# Side-chain swaps in a minibinder against a Lactobacillus YbhB/YbcL protein

The target was the YbhB/YbcL family Raf kinase inhibitor-like protein from Lactobacillus.

Target sequence: MKIEVPTMNGYLFDRYGKFAPADQKIEGKPSRSFPIFVSDVPKDAKALAVYFHDYDSVPVCGFTWIHWLAANLPVKDIPADISQYHQNIDFVQGYNSNISKFLPKDSRPVLGYTGPMPPDKTHNYSLTVYALDHELELKDGYYLNFPLTKVGLYLENSIV

Starting binder sequence: RRVTLDDLGIDSSDAATYSAYNPATNTYTFLARSRDGRKWVVTVRIDDGEITLVEAYRMDEEDR

Predicted structure:
Amino acid sequence: MKIEVPTMNGYLFDRYGKFAPADQKIEGKPSRSFPIFVSDVPKDAKALAVYFHDYDSVPVCGFTWIHWLAANLPVKDIPADISQYHQNIDFVQGYNSNISKFLPKDSRPVLGYTGPMPPDKTHNYSLTVYALDHELELKDGYYLNFPLTKVGLYLENSIV
Amino acid sequence: RRVTLDDLGIDSSDAATYSAYNPATNTYTFLARSRDGRKWVVTVRIDDGEITLVEAYRMDEEDR
């Protein structure tokens, strides 16, 4: 399985991250999810799952920052903006790290995509897309601790 | 001068049914491949079955 996301010179397009226009941010956090083109998906795949996170956040705050969890996506290309606008596509989303009780309570989105906002420098992000042999028994607001290792996993990573 | 989906060679069959619909702008955003094999992010409006291109960009170019 191969994945492609919108990048220029190894950088995610501005509209999906720190340099997004202000009207595409919620409480200062980029709100538009990037698209993912997928190819060569295993024929027995029944669903896709997405895990997008910041590994370079570990030196800053001691843990990886979760930017997007999504599961039970159709075995097709993943459209842009579906994290926020998903009435036409049935899937579930997990909590991003904005759910942390150590952050101010505000209207920032805790469910689904929250775009890169590196505080100090360019960060390397990891995008993992899983091809699942069955849909997972998950609901909106699931945490990363679900047992992905118990399914037939087909892994593709991209650093954005 | 307006660029159309046909000018780009883009299949719009996913626009209504496999897309991100933004109710504030009445727009549908979907992924497409053009006839030349390039990959696009496409935003349209749909009025009475008529599809109007709002924005399109290639996955390898940030500018429209």

All structures and binding outcomes described here were predicted by computation, and none was measured in a laboratory.

## 1. K39Y+M59V

The variant K39Y+M59V ranked worse than the starting design, which remained the running best. On the binder's third strand, K39 had lain against target F37 and formed a salt bridge with target E4. Tyrosine kept only the F37 contact. The binder's loop residue M59 had stretched across target E4, V5, P6, P35 and F37, whereas the shorter valine reached just P6 and F37. Losing either the charge pair or methionine's reach could explain the result, and contacts also shifted elsewhere.

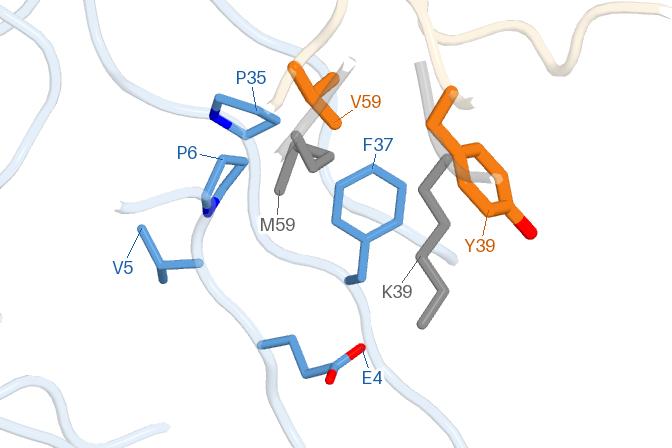
Binder swaps K39Y+M59V near target E4, V5, P6, P35 and F37, with old side chains in gray, new ones in orange and target residues in blue. Dashes in these pictures mark polar contacts in a single prediction; only those that persist from model to model count as bonds in the text.

## 2. A16K+L31P

A16K+L31P was predicted to bind better and became the running best. In a binder loop, A16 had only grazed target N88, while K16 hydrogen-bonded to it through the backbone. On the second strand, P31 retained leucine's contacts with target F37, D77 and P79 but gave up P35. Binder R33 also gained a hydrogen bond to the backbone of target V38.

Proline often disrupts strands because it lacks a backbone NH, but here its compact ring may have let the neighboring residues settle against the target. This variant alone could not show which swap mattered.

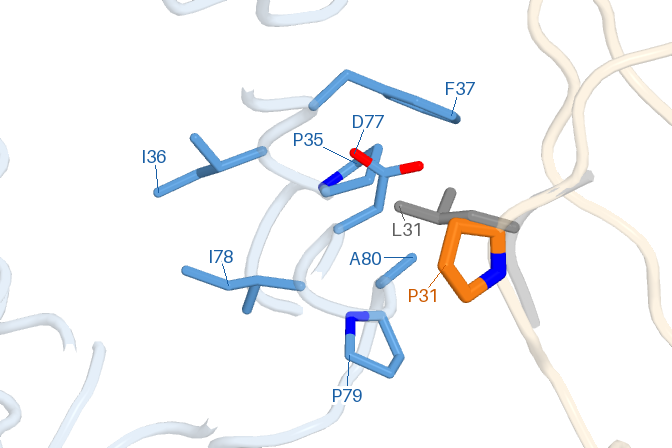
Binder swap L31P among target P35, F37, D77, P79 and their neighbors.

## 3. E62P

E62P ranked about level with the running best and was not kept. In that design's model, the binder's loop glutamate made only a glancing contact with target M8. Proline rested against both M8 and F13 of the target. A nonpolar ring is a reasonable partner for these side chains, but the added contact brought no clear predicted benefit.

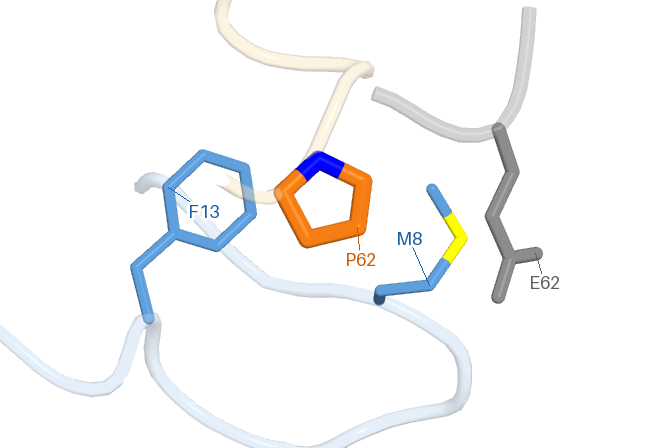
Binder swap E62P beside target M8 and F13, with the old binder superimposed on the new pose.

## 4. T29R

Predicted binding was essentially unchanged by T29R, so threonine stayed. On the binder's second strand, T29 had skimmed target P79, A80 and D81. Arginine lay against target A80 and formed a salt bridge with D81, but it also came near the positive charge of target R32, and binder P23 lost contact with target Y85. These costs may have canceled the new attraction.

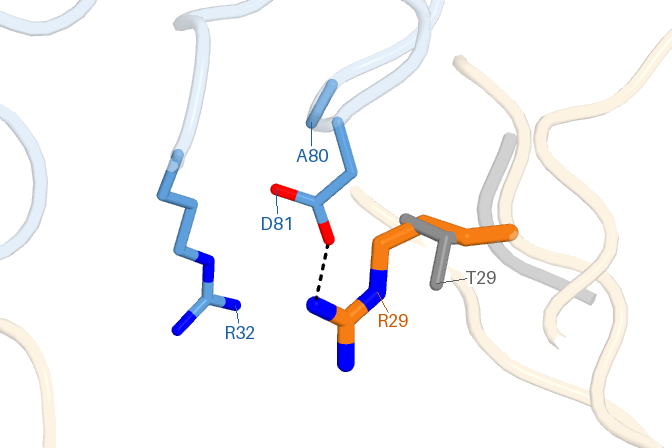
Binder swap T29R with target R32, A80 and D81.

## 5. D63P

The single swap D63P was expected to enhance affinity and was carried forward with A16K+L31P. In the binder's C-terminal loop, aspartate had found no lasting partner on the target. Proline settled against target F13. Proline rings often associate well with aromatic side chains, and their restricted backbone may also steady a loose tail. Either effect, or the removal of a negative charge, could have contributed.

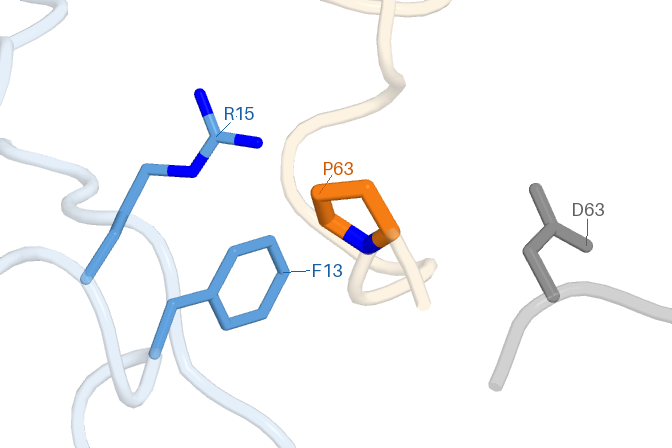
Binder swap D63P near target F13 and R15, with the old binder overlaid on the new pose.

## 6. A20W+W40L

A20W+W40L scored far below the running best and was discarded. On the binder's first strand, A20 had nestled against target D81, I82 and Y85, while W40 on the third strand had hardly met target F37. The variant could not be placed reliably on the target, so its new contacts were unknown. Tryptophan may have been too large for alanine's space, or removing W40 may have weakened the binder's own fold.

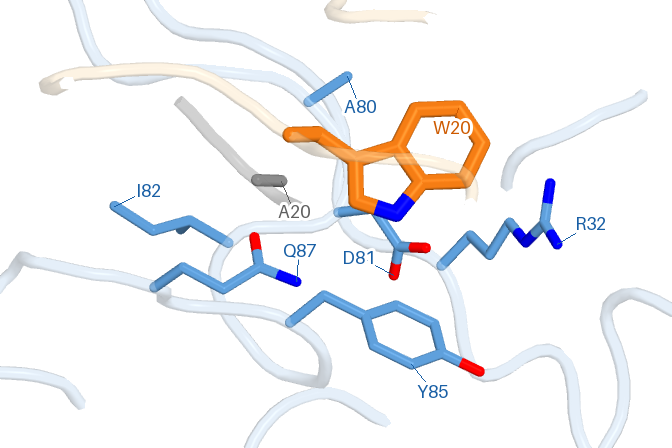
Binder swap A20W with target R32, A80, D81, I82, Y85 and Q87.

## 7. A32V

A32V made no appreciable difference to the ranking and was not adopted. At this position on the binder's second strand, alanine and valine both had only marginal contact with target F37. Adjacent side chains in a strand point in opposite directions, so with binder P31 and R33 facing the target, this one probably faced away.

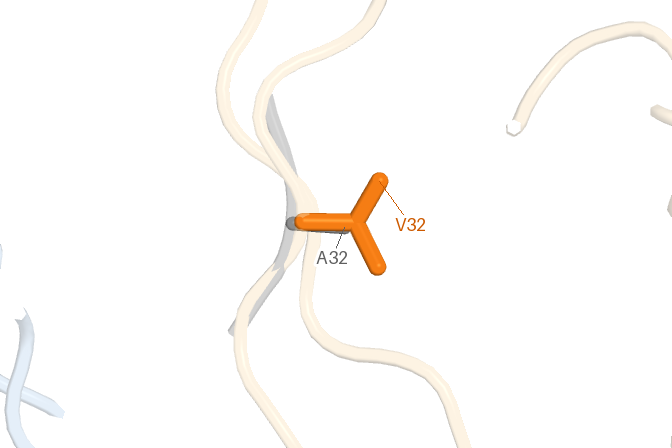
Binder swap A32V, with no target residue near enough to be drawn.

## 8. Y21L+Y28Q

Y21L+Y28Q was predicted to destabilize the complex greatly, and the running best stood. Neither binder tyrosine had been closely engaged: Y21 on the first strand brushed target Y85, Q87 and N88, and Y28 on the second brushed N88. L21 made a backbone hydrogen bond to target Q87, while Q28 had no persistent contact.

New contacts appeared nearby, but binder K16 and S19 lost their hydrogen bonds to target N88, and binder Y18 lost its bond to the backbone of target D77. One or both tyrosines may therefore have supported the loop carrying these residues.

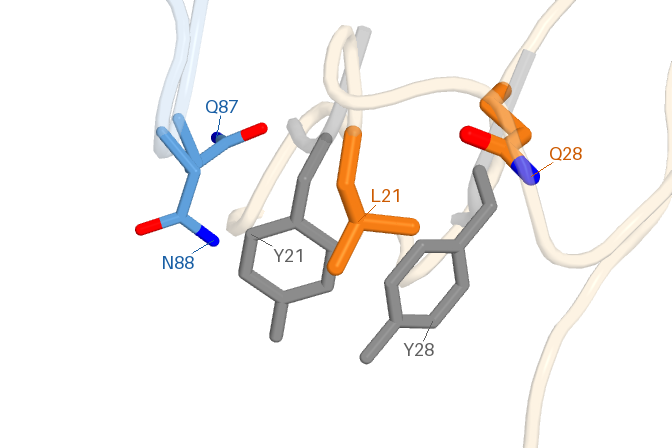
Binder swaps Y21L+Y28Q near target Q87 and N88.

## 9. M59F+E61F

With M59F+E61F, the design was predicted to bind worse, and neither loop swap was kept. Binder F59 preserved methionine's contacts with target E4, V5, P6 and F37 but missed P35. Binder F61, like the glutamate before it, scarcely reached the target. Binder Y57 gained a hydrogen bond to target R15, yet both it and binder P63 came away from target F13. A rigid ring at position 59 may have followed this surface less well than flexible methionine, though its effect was not isolated.

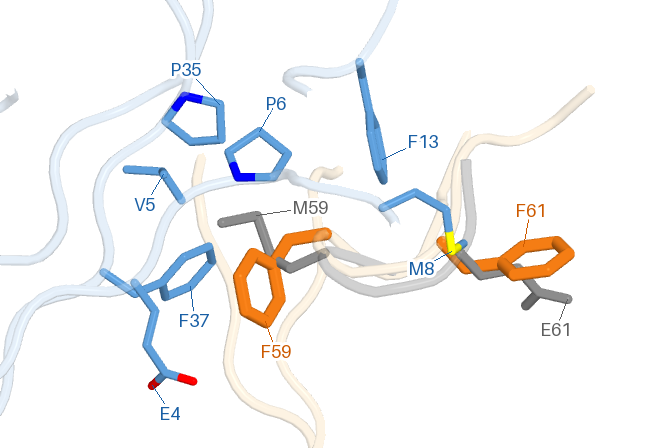
Binder swaps M59F+E61F with target E4, V5, P6, M8, F13, P35 and F37.

## 10. S19I+Y21V

S19I+Y21V ranked worse and was set aside. The binder's loop residue S19 had hydrogen-bonded to target N88. Isoleucine instead leaned on target P79 and I89 and bonded backbone to backbone with Q87. Binder V21 also made a backbone hydrogen bond to target Q87, which tyrosine had only brushed.

Despite further gains nearby, binder K16 lost its bond to target N88, and binder Y18 left target P74 and K76. As in variant 8, the loop seemed to have traded its arrangement around target N88 for a less favorable one.

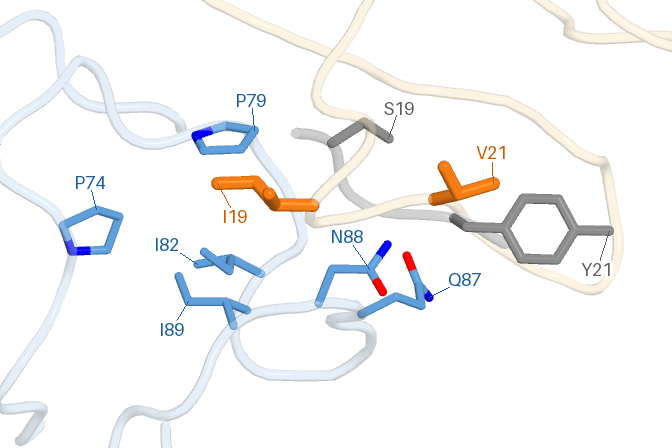
Binder swaps S19I+Y21V among target P74, P79, I82, Q87, N88 and I89.

## 11. Y18V+E61W

The pair Y18V+E61W was expected to reduce affinity and was dropped. The binder's loop residue Y18 had covered target P74, K76, P79 and I89 and hydrogen-bonded to the backbone of D77. Valine, shorter and without a hydroxyl, retained only K76 and P79. The bonds to target N88 disappeared too.

In the binder's tail, W61 met target M8 more fully than glutamate had, and new hydrogen bonds formed to the backbones of target T7 and R15, but binder P63 lost target F13. Removing the tyrosine was a plausible cause, although the rearranged tail may have shared the blame.

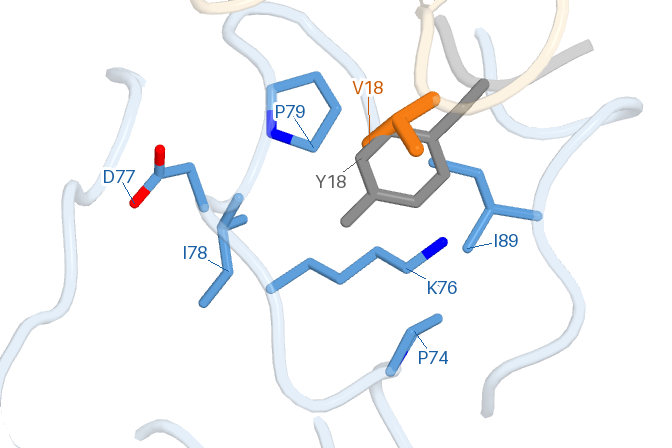
Binder swap Y18V with target P74, K76, D77, I78, P79 and I89.

## 12. D60W

D60W scored below the running best and was not retained. The binder's loop aspartate had made only faint contact with target T7, M8 and F13. Tryptophan pressed against T7, while neighboring binder M59 lost target P35. Accommodating the large ring may have pulled methionine from its place. The same contact had been lost in variants 1 and 9.

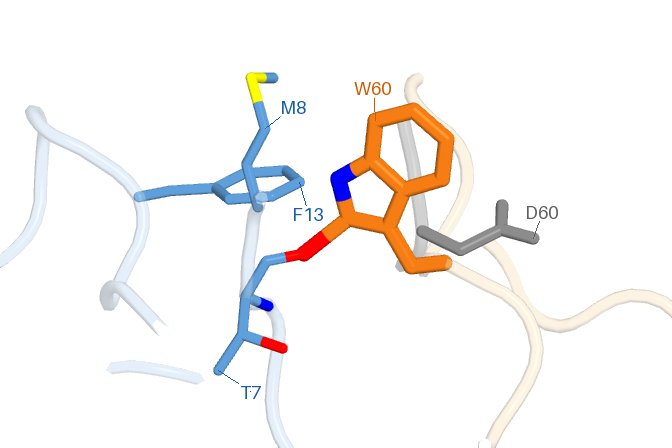
Binder swap D60W beside target T7, M8 and F13.

## 13. A32M+P63E

A32M+P63E was predicted to destabilize the complex, leaving the running best in place. Binder M32 remained as peripheral to target F37 as alanine had been. In the tail, E63 gave up proline's contact with target F13 and only grazed target R15. This agreed with the preference for proline over an acidic residue in variant 5, although methionine might also have crowded the binder's interior.

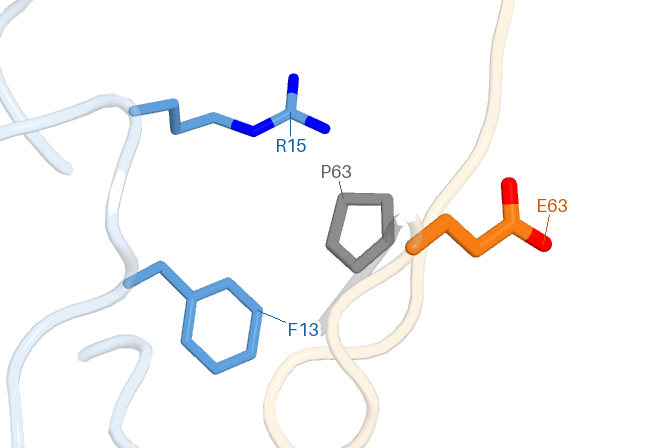
Binder swap P63E near target F13 and R15.

## 14. R33F+E55W

R33F+E55W scored about the same as the running best and was not carried forward. On the binder's second strand, F33 kept arginine's contact with target F37 but lost the salt bridge to D77 and the hydrogen bond to the V38 backbone. On the fourth strand, W55 lay against target R15 in place of glutamate's salt bridge. Aromatic contact may have compensated, or the charge pairs may have contributed little, as is common when water competes for them.

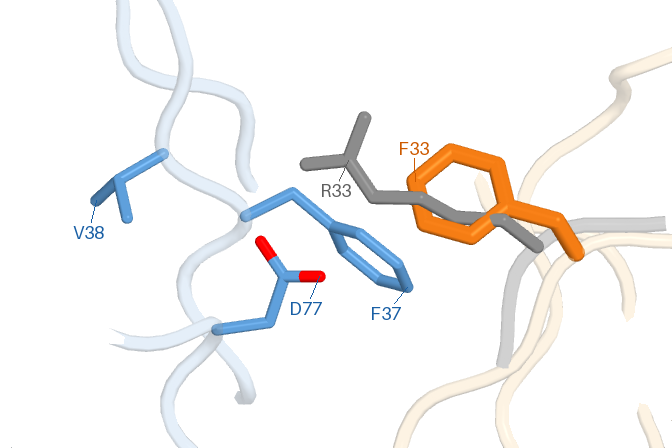
Binder swap R33F with target F37, V38 and D77.

## 15. A20S

Expected affinity held steady with A20S, and the running best kept alanine. On the binder's first strand, serine stayed against target D81 and I82, lost Y85, and added hydrogen bonds to the backbones of A80 and I82. A hydroxyl must shed water to make such bonds, which may explain the even trade. The tolerance of another small residue was consistent with crowding in variant 6, without proving it.

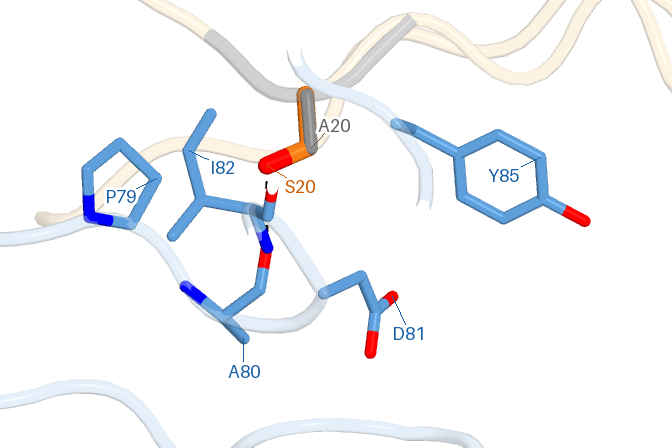
Binder swap A20S among target P79, A80, D81, I82 and Y85.

## 16. K16A

The reversion K16A ranked on a par with the running best, so lysine remained. Alanine in this binder loop made the same hydrogen bond to target N88, since the bond came from the backbone. The lysine side chain thus appeared dispensable, pointing to L31P as the likelier source of the gain in variant 2.

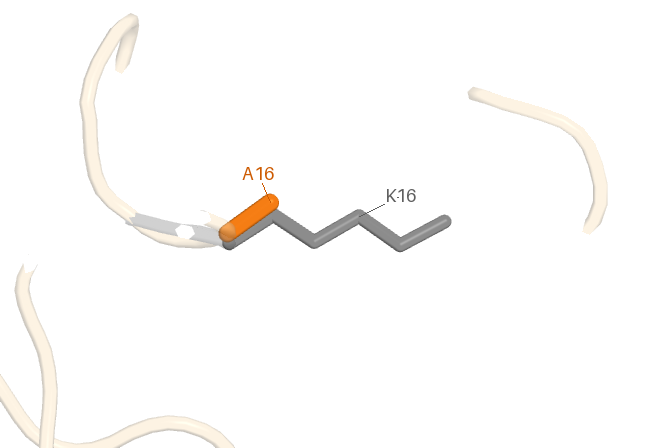
Binder swap K16A, with no target residue close enough to appear.

## 17. Y28H+R58H

Y28H+R58H was predicted to bind worse and was rejected. Before and after the swaps, binder position 28 only skimmed target N88, and position 58 on the fourth strand only skimmed target F13. Binder P63 even gained contact with target R15. The contacts did not explain this result.

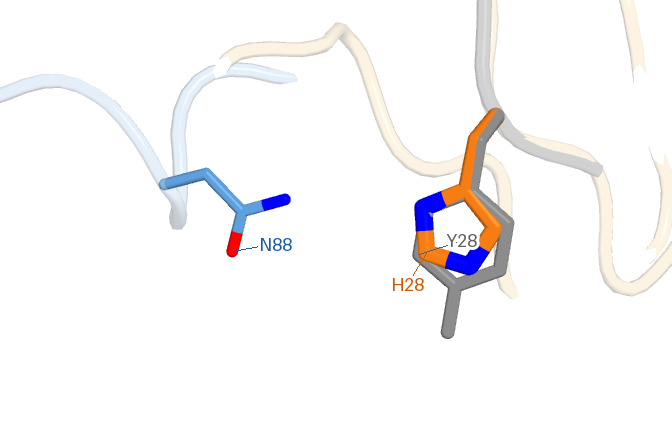
Binder swap Y28H near target N88.

## The final design and what the target favors

The best design overall was variant 5, carrying A16K+L31P+D63P. It ranked far better than the starting design, and its interface was predicted with confidence.

Final binder sequence: RRVTLDDLGIDSSDAKTYSAYNPATNTYTFPARSRDGRKWVVTVRIDDGEITLVEAYRMDEEPR

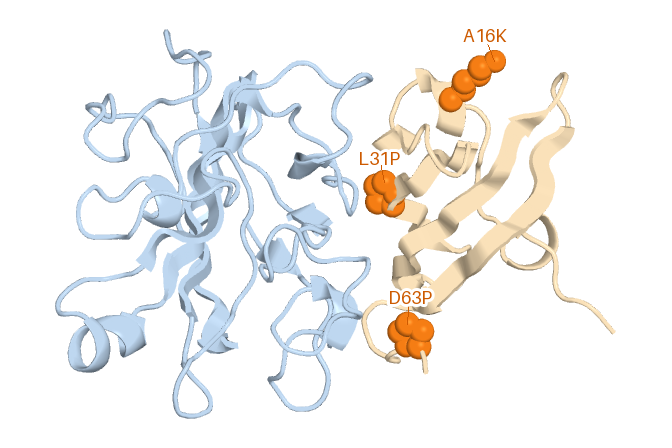
The whole final complex, with the target in pale blue, the binder in pale orange and the side chains changed by A16K+L31P+D63P as orange spheres.

The predictions favored proline at binder position 63, against target F13, and probably at position 31, against target F37, D77 and P79. They also favored keeping binder Y18 across target P74, K76, P79 and I89, with binder S19 and the backbone of position 16 bonded to target N88. Around target E4 and F37, the preferred binder residues were a positive K39 and a long, flexible M59 that also reached target P35. Much of this evidence came from paired swaps, so individual contributions remained uncertain.

Binder position 20 accepted a small residue, alanine or serine, while positions 33 and 55 tolerated aromatics together in place of their charges. Binder N22 and P23 against target Y85, V41 against target P35, and Y57 against target F13, R15 and Y16 also formed part of the interface but were never varied.

The predictions argued against tryptophan at binder position 60 and, less directly, against bulk at position 20 or replacing binder Y21, Y28 or W40, which may support the fold. New contacts generally brought no predicted gain when they displaced the existing ones at target N88, P35 or F13.